Target, a carboxymuconolactone decarboxylase family protein from Pirellulaceae: MIPKRYQQMHQTHPEFMQAYEAMGQAARESGPLSDREVALVKLAISLSSGQEGAAHSHCRKALEASCSGDDLRHVALLTAPTLGFPAMMRNRGWVEDVLAKAETRDV

Starting nanobody binder, numbered sequentially along the chain: QLQLVESGGGLVQAGGSMRLSCAASGSIDYQAFGWHRQAPGKQRELVAAIGGKKTKYDDSVKGRFTISRDNTKNTVYLQMNSLKVEDTAVYYCARYRYGTNEIAYWGQGTQVTVSS

Predicted complex (target, then binder):
């Protein structure tokens, strides 16, 4: 599921969004990290930046890359030594938002 | 990249039972899966699907087949009971793309042959 604000950027600034996505792909391809490792690193970055939408999006991408729920929870916990306990609790909340929705998924 | 490997197929007499396994190379937590089958000369069709806790079955297999999962073993199962000759097909495990009904990954398939 693509966030509405992200879709709106594609509609209003398509060339910018193409360049942005190309940069992301180039970064992904520029080193030896696996899809799983990339997903966990990007999740850690988005949690640490404090942006709920980005955090939710990267949780979903990590699940798509076959990371486990425990992987995501561990990434959130790892933010505490650097960001502090309250920020880690916020980060944990964003992970749990996504896991809760995924758990109730219909087929 | 995720791999799905089916096993457990083979020859079975009508009325018999068989369990198929689909082993994933990564976590299956929070992912949705389906079993599909393709009989000779026919198109691939959905047999059963499992999401979080909900399941769905094709009418032709309801009451006879059961889809299940063991997330600790990263494995999805299809228990097939009361098998009929019409169940003869190659059975494929599939994982759905997150949040959609599109298939993201297919397994290689396992042959199930039901003899009379």
């Amino acid at each position: 599921m693509i966030p509405k604000r992200y879709q709106q950027m594609h509609q209003t600034h398509p060339e910018f969004m193409q360049a942005y996505e190309a940069m992301g792909q180039a970064a992904r391809e520029s080193g030896p990290l696996s899809d799983r490792e990339v997903a966990l690193v990007k999740l850690a970055i988005s949690l640490s930046s404090g942006q709920e939408g980005a955090a939710h999006s990267h949780c979903r991408k990590a699940l798509e890359a076959s990371c486990s729920g425990d992987d995501l929870r561990h990434v959130a916990l790892l933010t505490a030594p650097t960001l502090g306990f309250p920020a880690m609790m916020r980060n944990r909340g964003w992970v749990e938002d996504v896991l809760a929705k995924a758990e109730t998924r219909d087929v | 990249q995720l791999q799905l490997v089916e096993s457990g197929g083979g020859l079975v007499q009508a009325g018999g039972s068989m369990r198929l396994s689909c082993a994933a190379s990564g976590s299956i937590d929070y992912q949705a899966f389906g079993w599909h089958r393709q009989a000779p000369g026919k198109q691939r069709e959905l047999v059963a699907a499992i999401g979080g806790k909900k399941t769905k079955y094709d009418d032709s297999v309801k009451g006879r087949f059961t889809i299940s999962r063991d997330n600790t073993k990263n494995t999805v199962y299809l228990q097939m009971n009361s098998l009929k000759v019409e169940d003869t097909a190659v059975y494929y495990c599939a994982r759905y793309r997150y949040g959609t009904n599109e298939i993201a990954y297919w397994g290689q398939g396992t042959q199930v042959t039901v003899s009379s």

All structures and outcomes here are computational predictions, with no experimental testing behind them.

## Trial 1

The CDR3 variant Y98W/T100S/N101R scored level with the starting design, which remained the reference. W98 kept the tyrosine's contacts and added packing against target E64 and V98, while R101 hydrogen-bonded to the backbone of target V107. However, position 100 lost its backbone hydrogen bond to target R105, binder R95 and R97 lost their salt bridges to target E64, and R95 no longer bonded to target S66. Gains and losses may have cancelled.

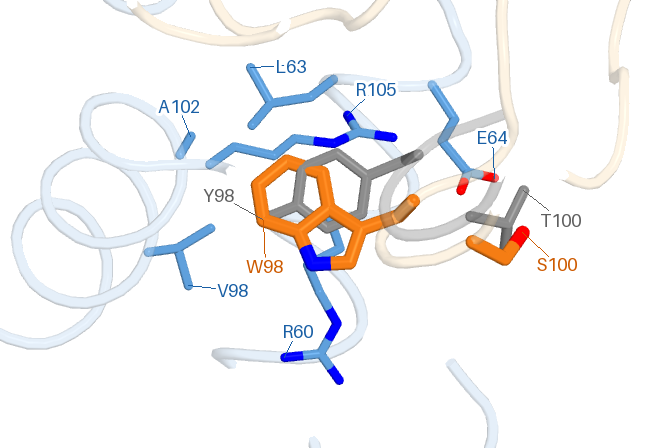
Y98W/T100S near target R60, L63, E64, V98, A102 and R105, with old side chains gray, new ones orange and target residues blue. Throughout, dashed lines are the polar contacts of just the one model drawn; the text goes by what most predictions agree on, which may be fewer bonds.

## Trial 2

D29S/R95S ranked worse than the reference. In CDR1, D29 had rested against target S68 and hydrogen-bonded to the G69 backbone; in CDR3, R95 had formed a salt bridge with target E64. The variant could not be placed reliably, and either lost charge could have contributed.

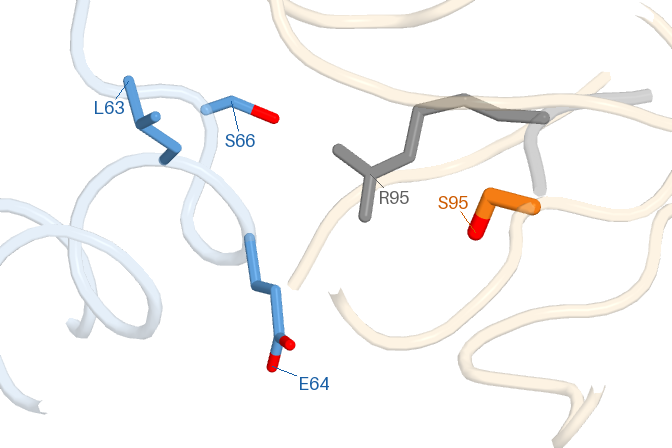
R95S beside target L63, E64 and S66.

## Trial 3

A49W/A104H scored below the reference. Binder A49 in CDR2 had packed against target V107, and A104 in CDR3 had grazed target E64. Rings may be too bulky for these sites, but no dependable complex emerged to show this.

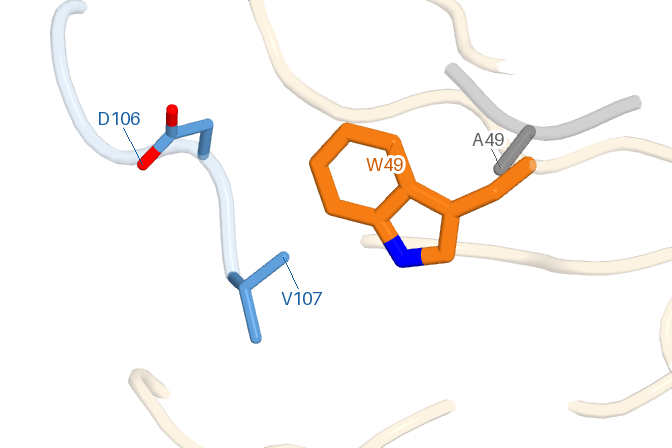
A49W beside target D106 and V107.

## Trial 4

D29E/G52V ranked better and became the reference. E29 kept the hydrogen bond to target G69 but lost the packing on S68. In CDR2, V52 exchanged glycine's backbone hydrogen bond with target R105 for packing against target E103. This trial alone did not separate the two replacements.

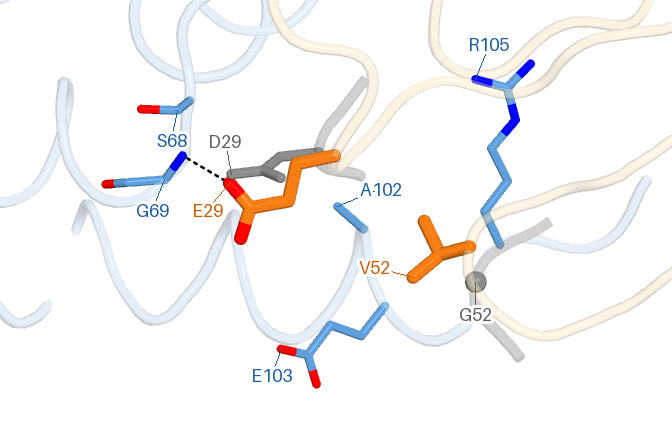
D29E/G52V with target S68, G69, A102, E103 and R105.

## Trial 5

The reversion E29D was predicted to bind more tightly and was carried forward. Aspartate regained the packing on target S68 while keeping the G69 bond. Binder Y30 also gained hydrogen bonds to target R73 and E103, and binder Y98 gained one to the backbone of target V98. The shorter acid probably seated CDR1 better. The new reference differed from the start only by G52V, which isolated that replacement as beneficial.

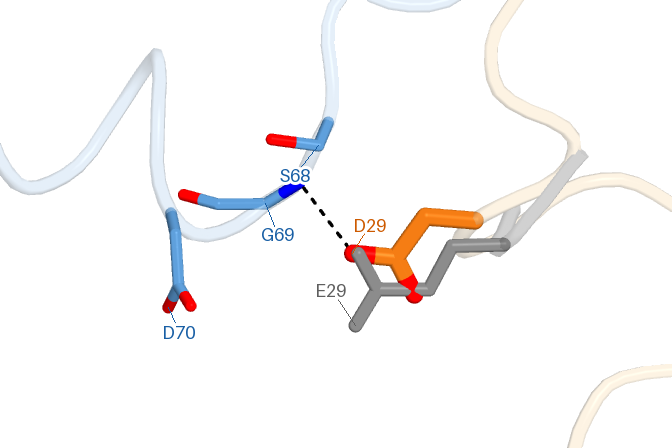
E29D next to target S68, G69 and D70.

## Trial 6

D29L scored far below the reference, and its binding orientation was uncertain. Leucine resembles aspartate in shape, but its side chain cannot accept a hydrogen bond from the backbone of target G69. Polar chemistry therefore seemed to matter more here than filling space.

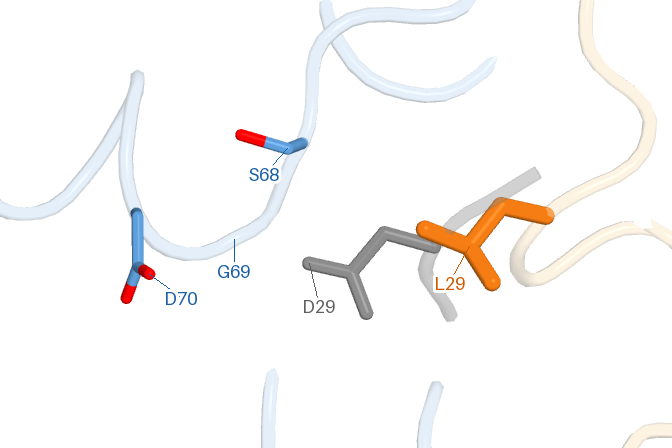
D29L next to target S68, G69 and D70.

## Trial 7

D29R/Y96L/Y98F ranked far worse. R29 left target S68 and G69 for a salt bridge with target E103, and neighboring binder S27 lost its hold on target S66 and S68. In CDR3, F98 lacked the tyrosine hydroxyl and lost both the bond to target V98 and the packing on L63. New backbone bonds from binder Y30, V52 and L96 to target R105 did not compensate. Displacement of CDR1 was a plausible cause, although no replacement was isolated.

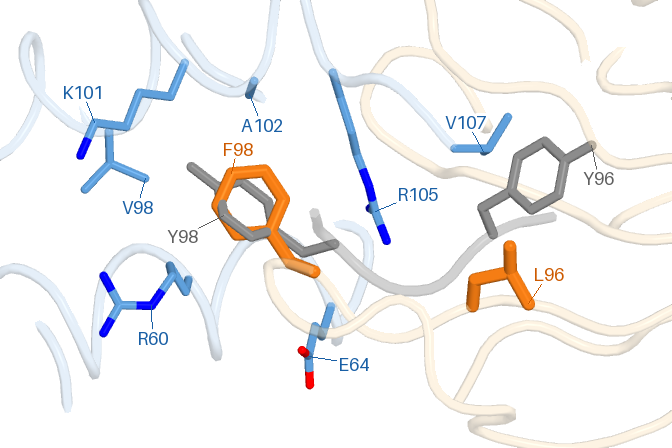
Y96L/Y98F among target R60, E64, V98, A102 and R105.

## Trial 8

With Q31N/V52G, the binder was predicted to bind much more weakly. N31 in CDR1 preserved glutamine's hydrogen bond to the backbone of target L63, whereas G52 gave up valine's packing on target E103. Binder Y30 also lost its bonds to target R73 and E103. Removing the valine was the likelier cause, given its earlier benefit.

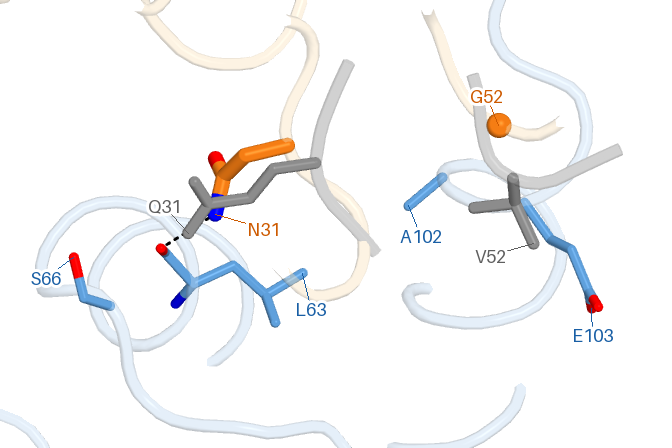
Q31N/V52G with target L63, S66, A102 and E103.

## Trial 9

Q31H ranked worse than the reference. Histidine kept the bond to target L63 and added packing there, and binder Y105 gained a hydrogen bond to target E64. Meanwhile, binder R97 lost its backbone bond to target R105, and binder Y98 its packing on target E64. Accommodating the ring may have unsettled CDR3.

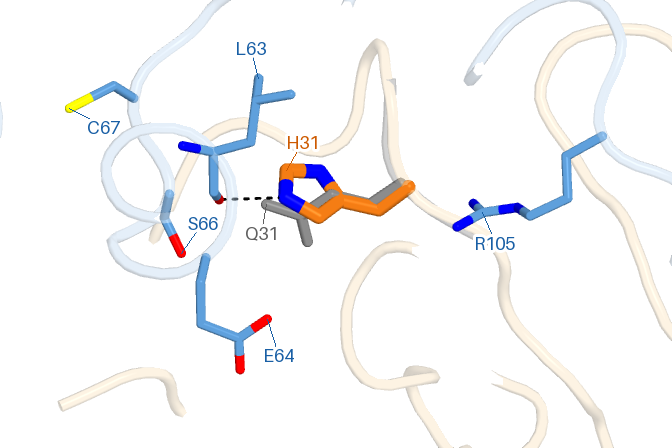
Q31H near target L63, E64, S66, C67 and R105.

## Trial 10

D29R/V52G scored far below the reference. It removed both the aspartate that engaged target S68 and G69 and the valine that lay against target E103. The new contacts could not be assigned with confidence, but the result agreed with earlier losses at both positions.

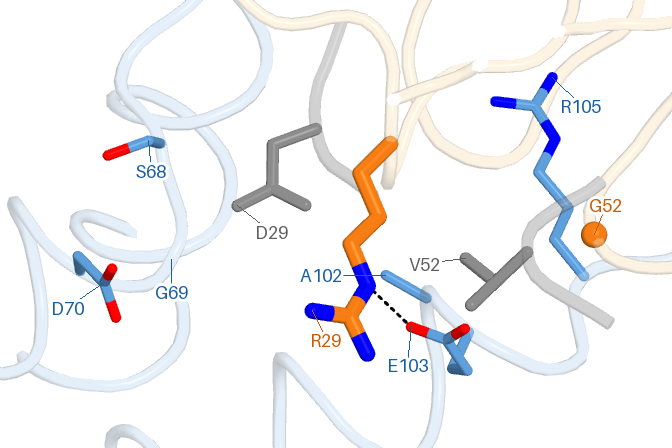
D29R/V52G with target S68, G69, A102, E103 and R105.

## Trial 11

S27T/I50L/G51P ranked far worse and gave no well-defined complex. Binder S27 had made a backbone-to-backbone hydrogen bond with target S66 and packed on S68, while I50 and G51 had only brushed target V107. Rigid proline in place of flexible glycine may have distorted CDR2, though the other replacements could also have contributed.

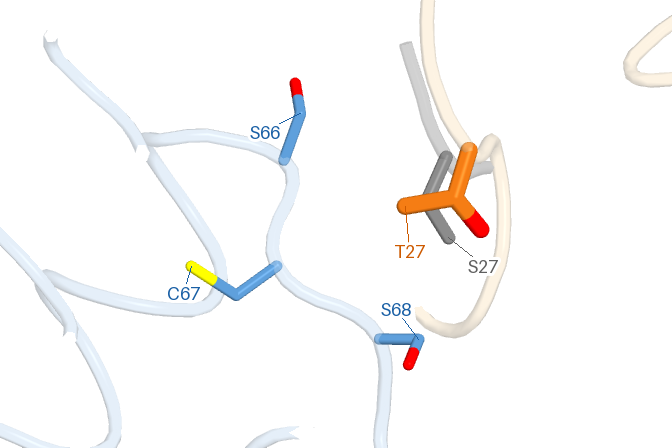
S27T beside target S66, C67 and S68.

## Trial 12

Much weaker binding was predicted for D29M/V52H. Methionine lacked the carboxylate that suited the backbone of target G69, and histidine put a larger, polar ring where valine had met target E103. With the variant's placement unresolved, both explanations remained tentative.

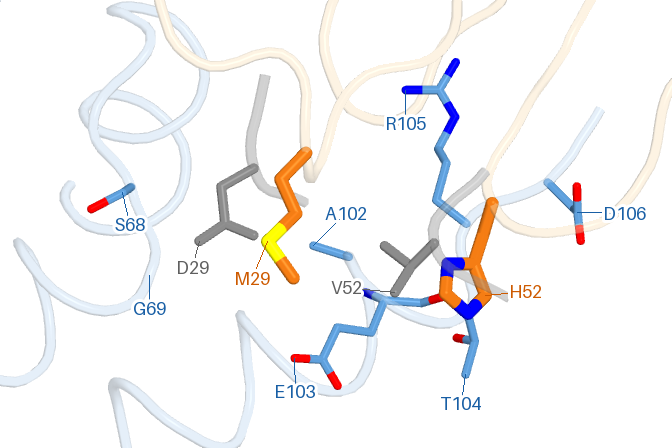
D29M/V52H near target S68, G69, A102, E103 and R105.

## Trial 13

N101R alone ranked about the same as the reference and was not retained. Asparagine had made only marginal contact with target R105, and arginine merely skimmed target R105, D106 and V107. The added charge formed no salt bridge, consistent with the neutral result.

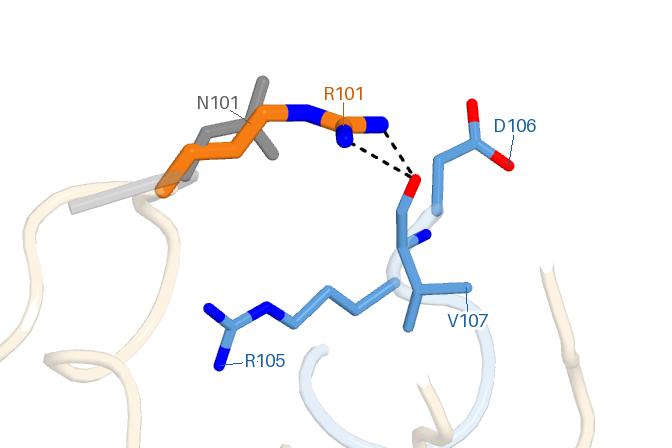
N101R alongside target R105, D106 and V107.

## Trial 14

G26N/T100F scored far below the reference. Binder G26 had sat at the edge of the interface near target S66, and the T100 backbone had hydrogen-bonded to target R105. The larger side chains may have altered CDR1 or CDR3, but the modelled complex was too uncertain to tell.

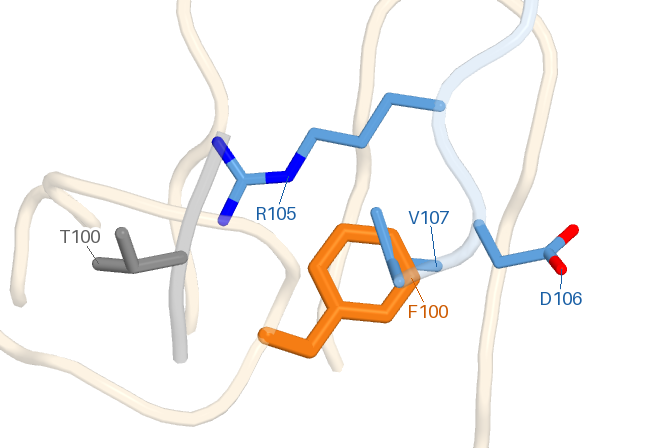
T100F, with the variant laid onto the earlier design's pose, near target R105, D106 and V107.

## Trial 15

Q31N/G99W/E102D scored above the reference and replaced it. Where G99 in CDR3 had scarcely reached target R105, W99 packed against target R60 and E64, whose long side chains offer aliphatic surface to a ring. N31 kept the bond to target L63, and binder position 102 made no stable contact before or after. Binder V52 added packing on target A102, and Y98 a backbone bond to target R105. The contacts suggested tryptophan as the main contributor, but it was not tested alone.

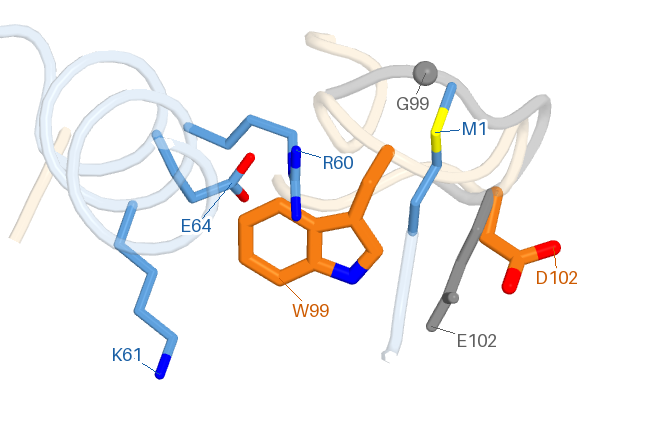
G99W/E102D, with the old binder laid onto the new pose, near target M1, R60, K61 and E64.

## Trial 16

R97W was predicted to bind far more weakly. Tryptophan kept this CDR3 position's backbone bond to target R105 and added packing on target E64, so the contacts did not explain the drop. A positive charge near E64 may have been useful even without a persistent salt bridge.

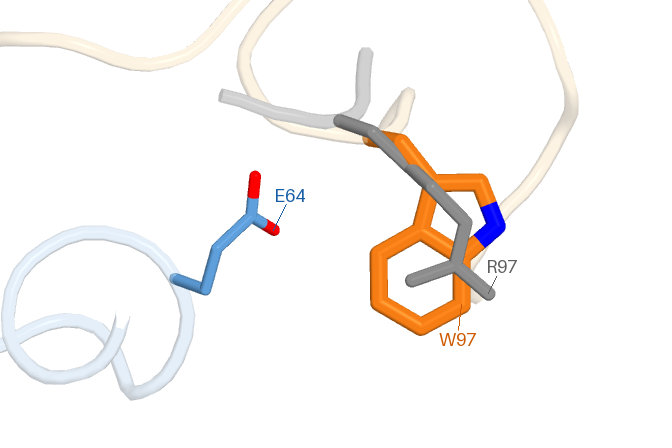
R97W beside target E64.

## Trial 17

G26L/D29Y/Y105R ranked far worse. L26 gained packing on target S66, while binder position 105 lost its faint contact with target E64. Y29 moved from target S68 and G69 to E103, binder S27 lost its bond to target S66, and binder Y30 lost its bonds to target R73 and E103. As in trial 7, a large residue at position 29 appeared to disrupt the CDR1 network.

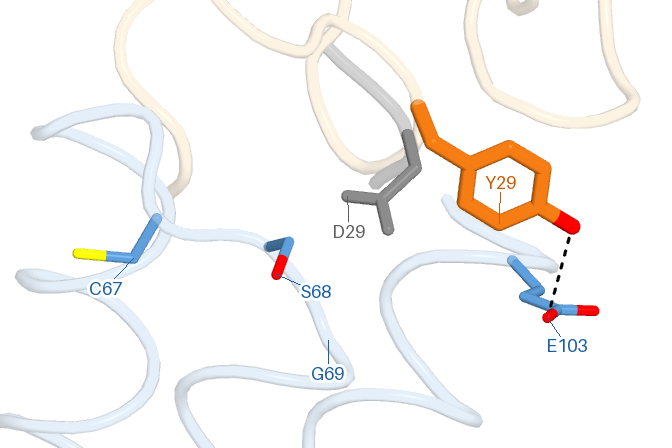
D29Y with target C67, S68, G69 and E103.

## Final design and target preferences

The best design came from trial 15: QLQLVESGGGLVQAGGSMRLSCAASGSIDYNAFGWHRQAPGKQRELVAAIGVKKTKYDDSVKGRFTISRDNTKNTVYLQMNSLKVEDTAVYYCARYRYWTNDIAYWGQGTQVTVSS

It carried Q31N/G52V/G99W/E102D and ranked far better than the start, with moderate confidence in its predicted interface.

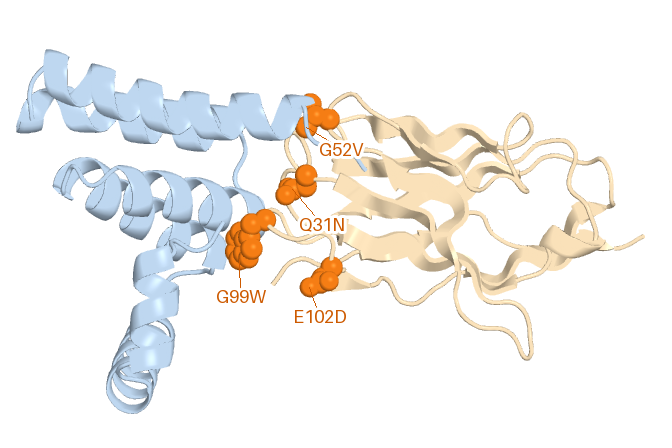
The final complex, with the target pale blue, the binder pale orange and side chains that differ from the start as orange spheres.

In CDR1, the predictions favored a short acid at binder position 29, facing target S68 and G69. Aspartate outranked glutamate, and every variant with a non-acidic residue there scored below its reference. Around it, S27 bonded to target S66, Y30 combined aromatic packing with bonds to target R73 and E103, and an amide at position 31 reached the backbone of target L63.

In CDR2, the predictions preferred valine to glycine at position 52, against target A102 and E103, while the unvaried K53 and K54 paired with target E103 and D106. The best-ranked CDR3 kept arginines at 95 and 97 near target E64, placed aromatic Y98 and W99 against the helix bearing target R60 and E64, and bonded to target R105 through its backbone.

The predictions argued against leucine at 29, histidine at 31 and tryptophan at 97 and, less conclusively, against proline at 51 or large rings at 49, 52 and 100. Added contacts were not enough in themselves: they generally brought no gain when the existing polar network was disturbed.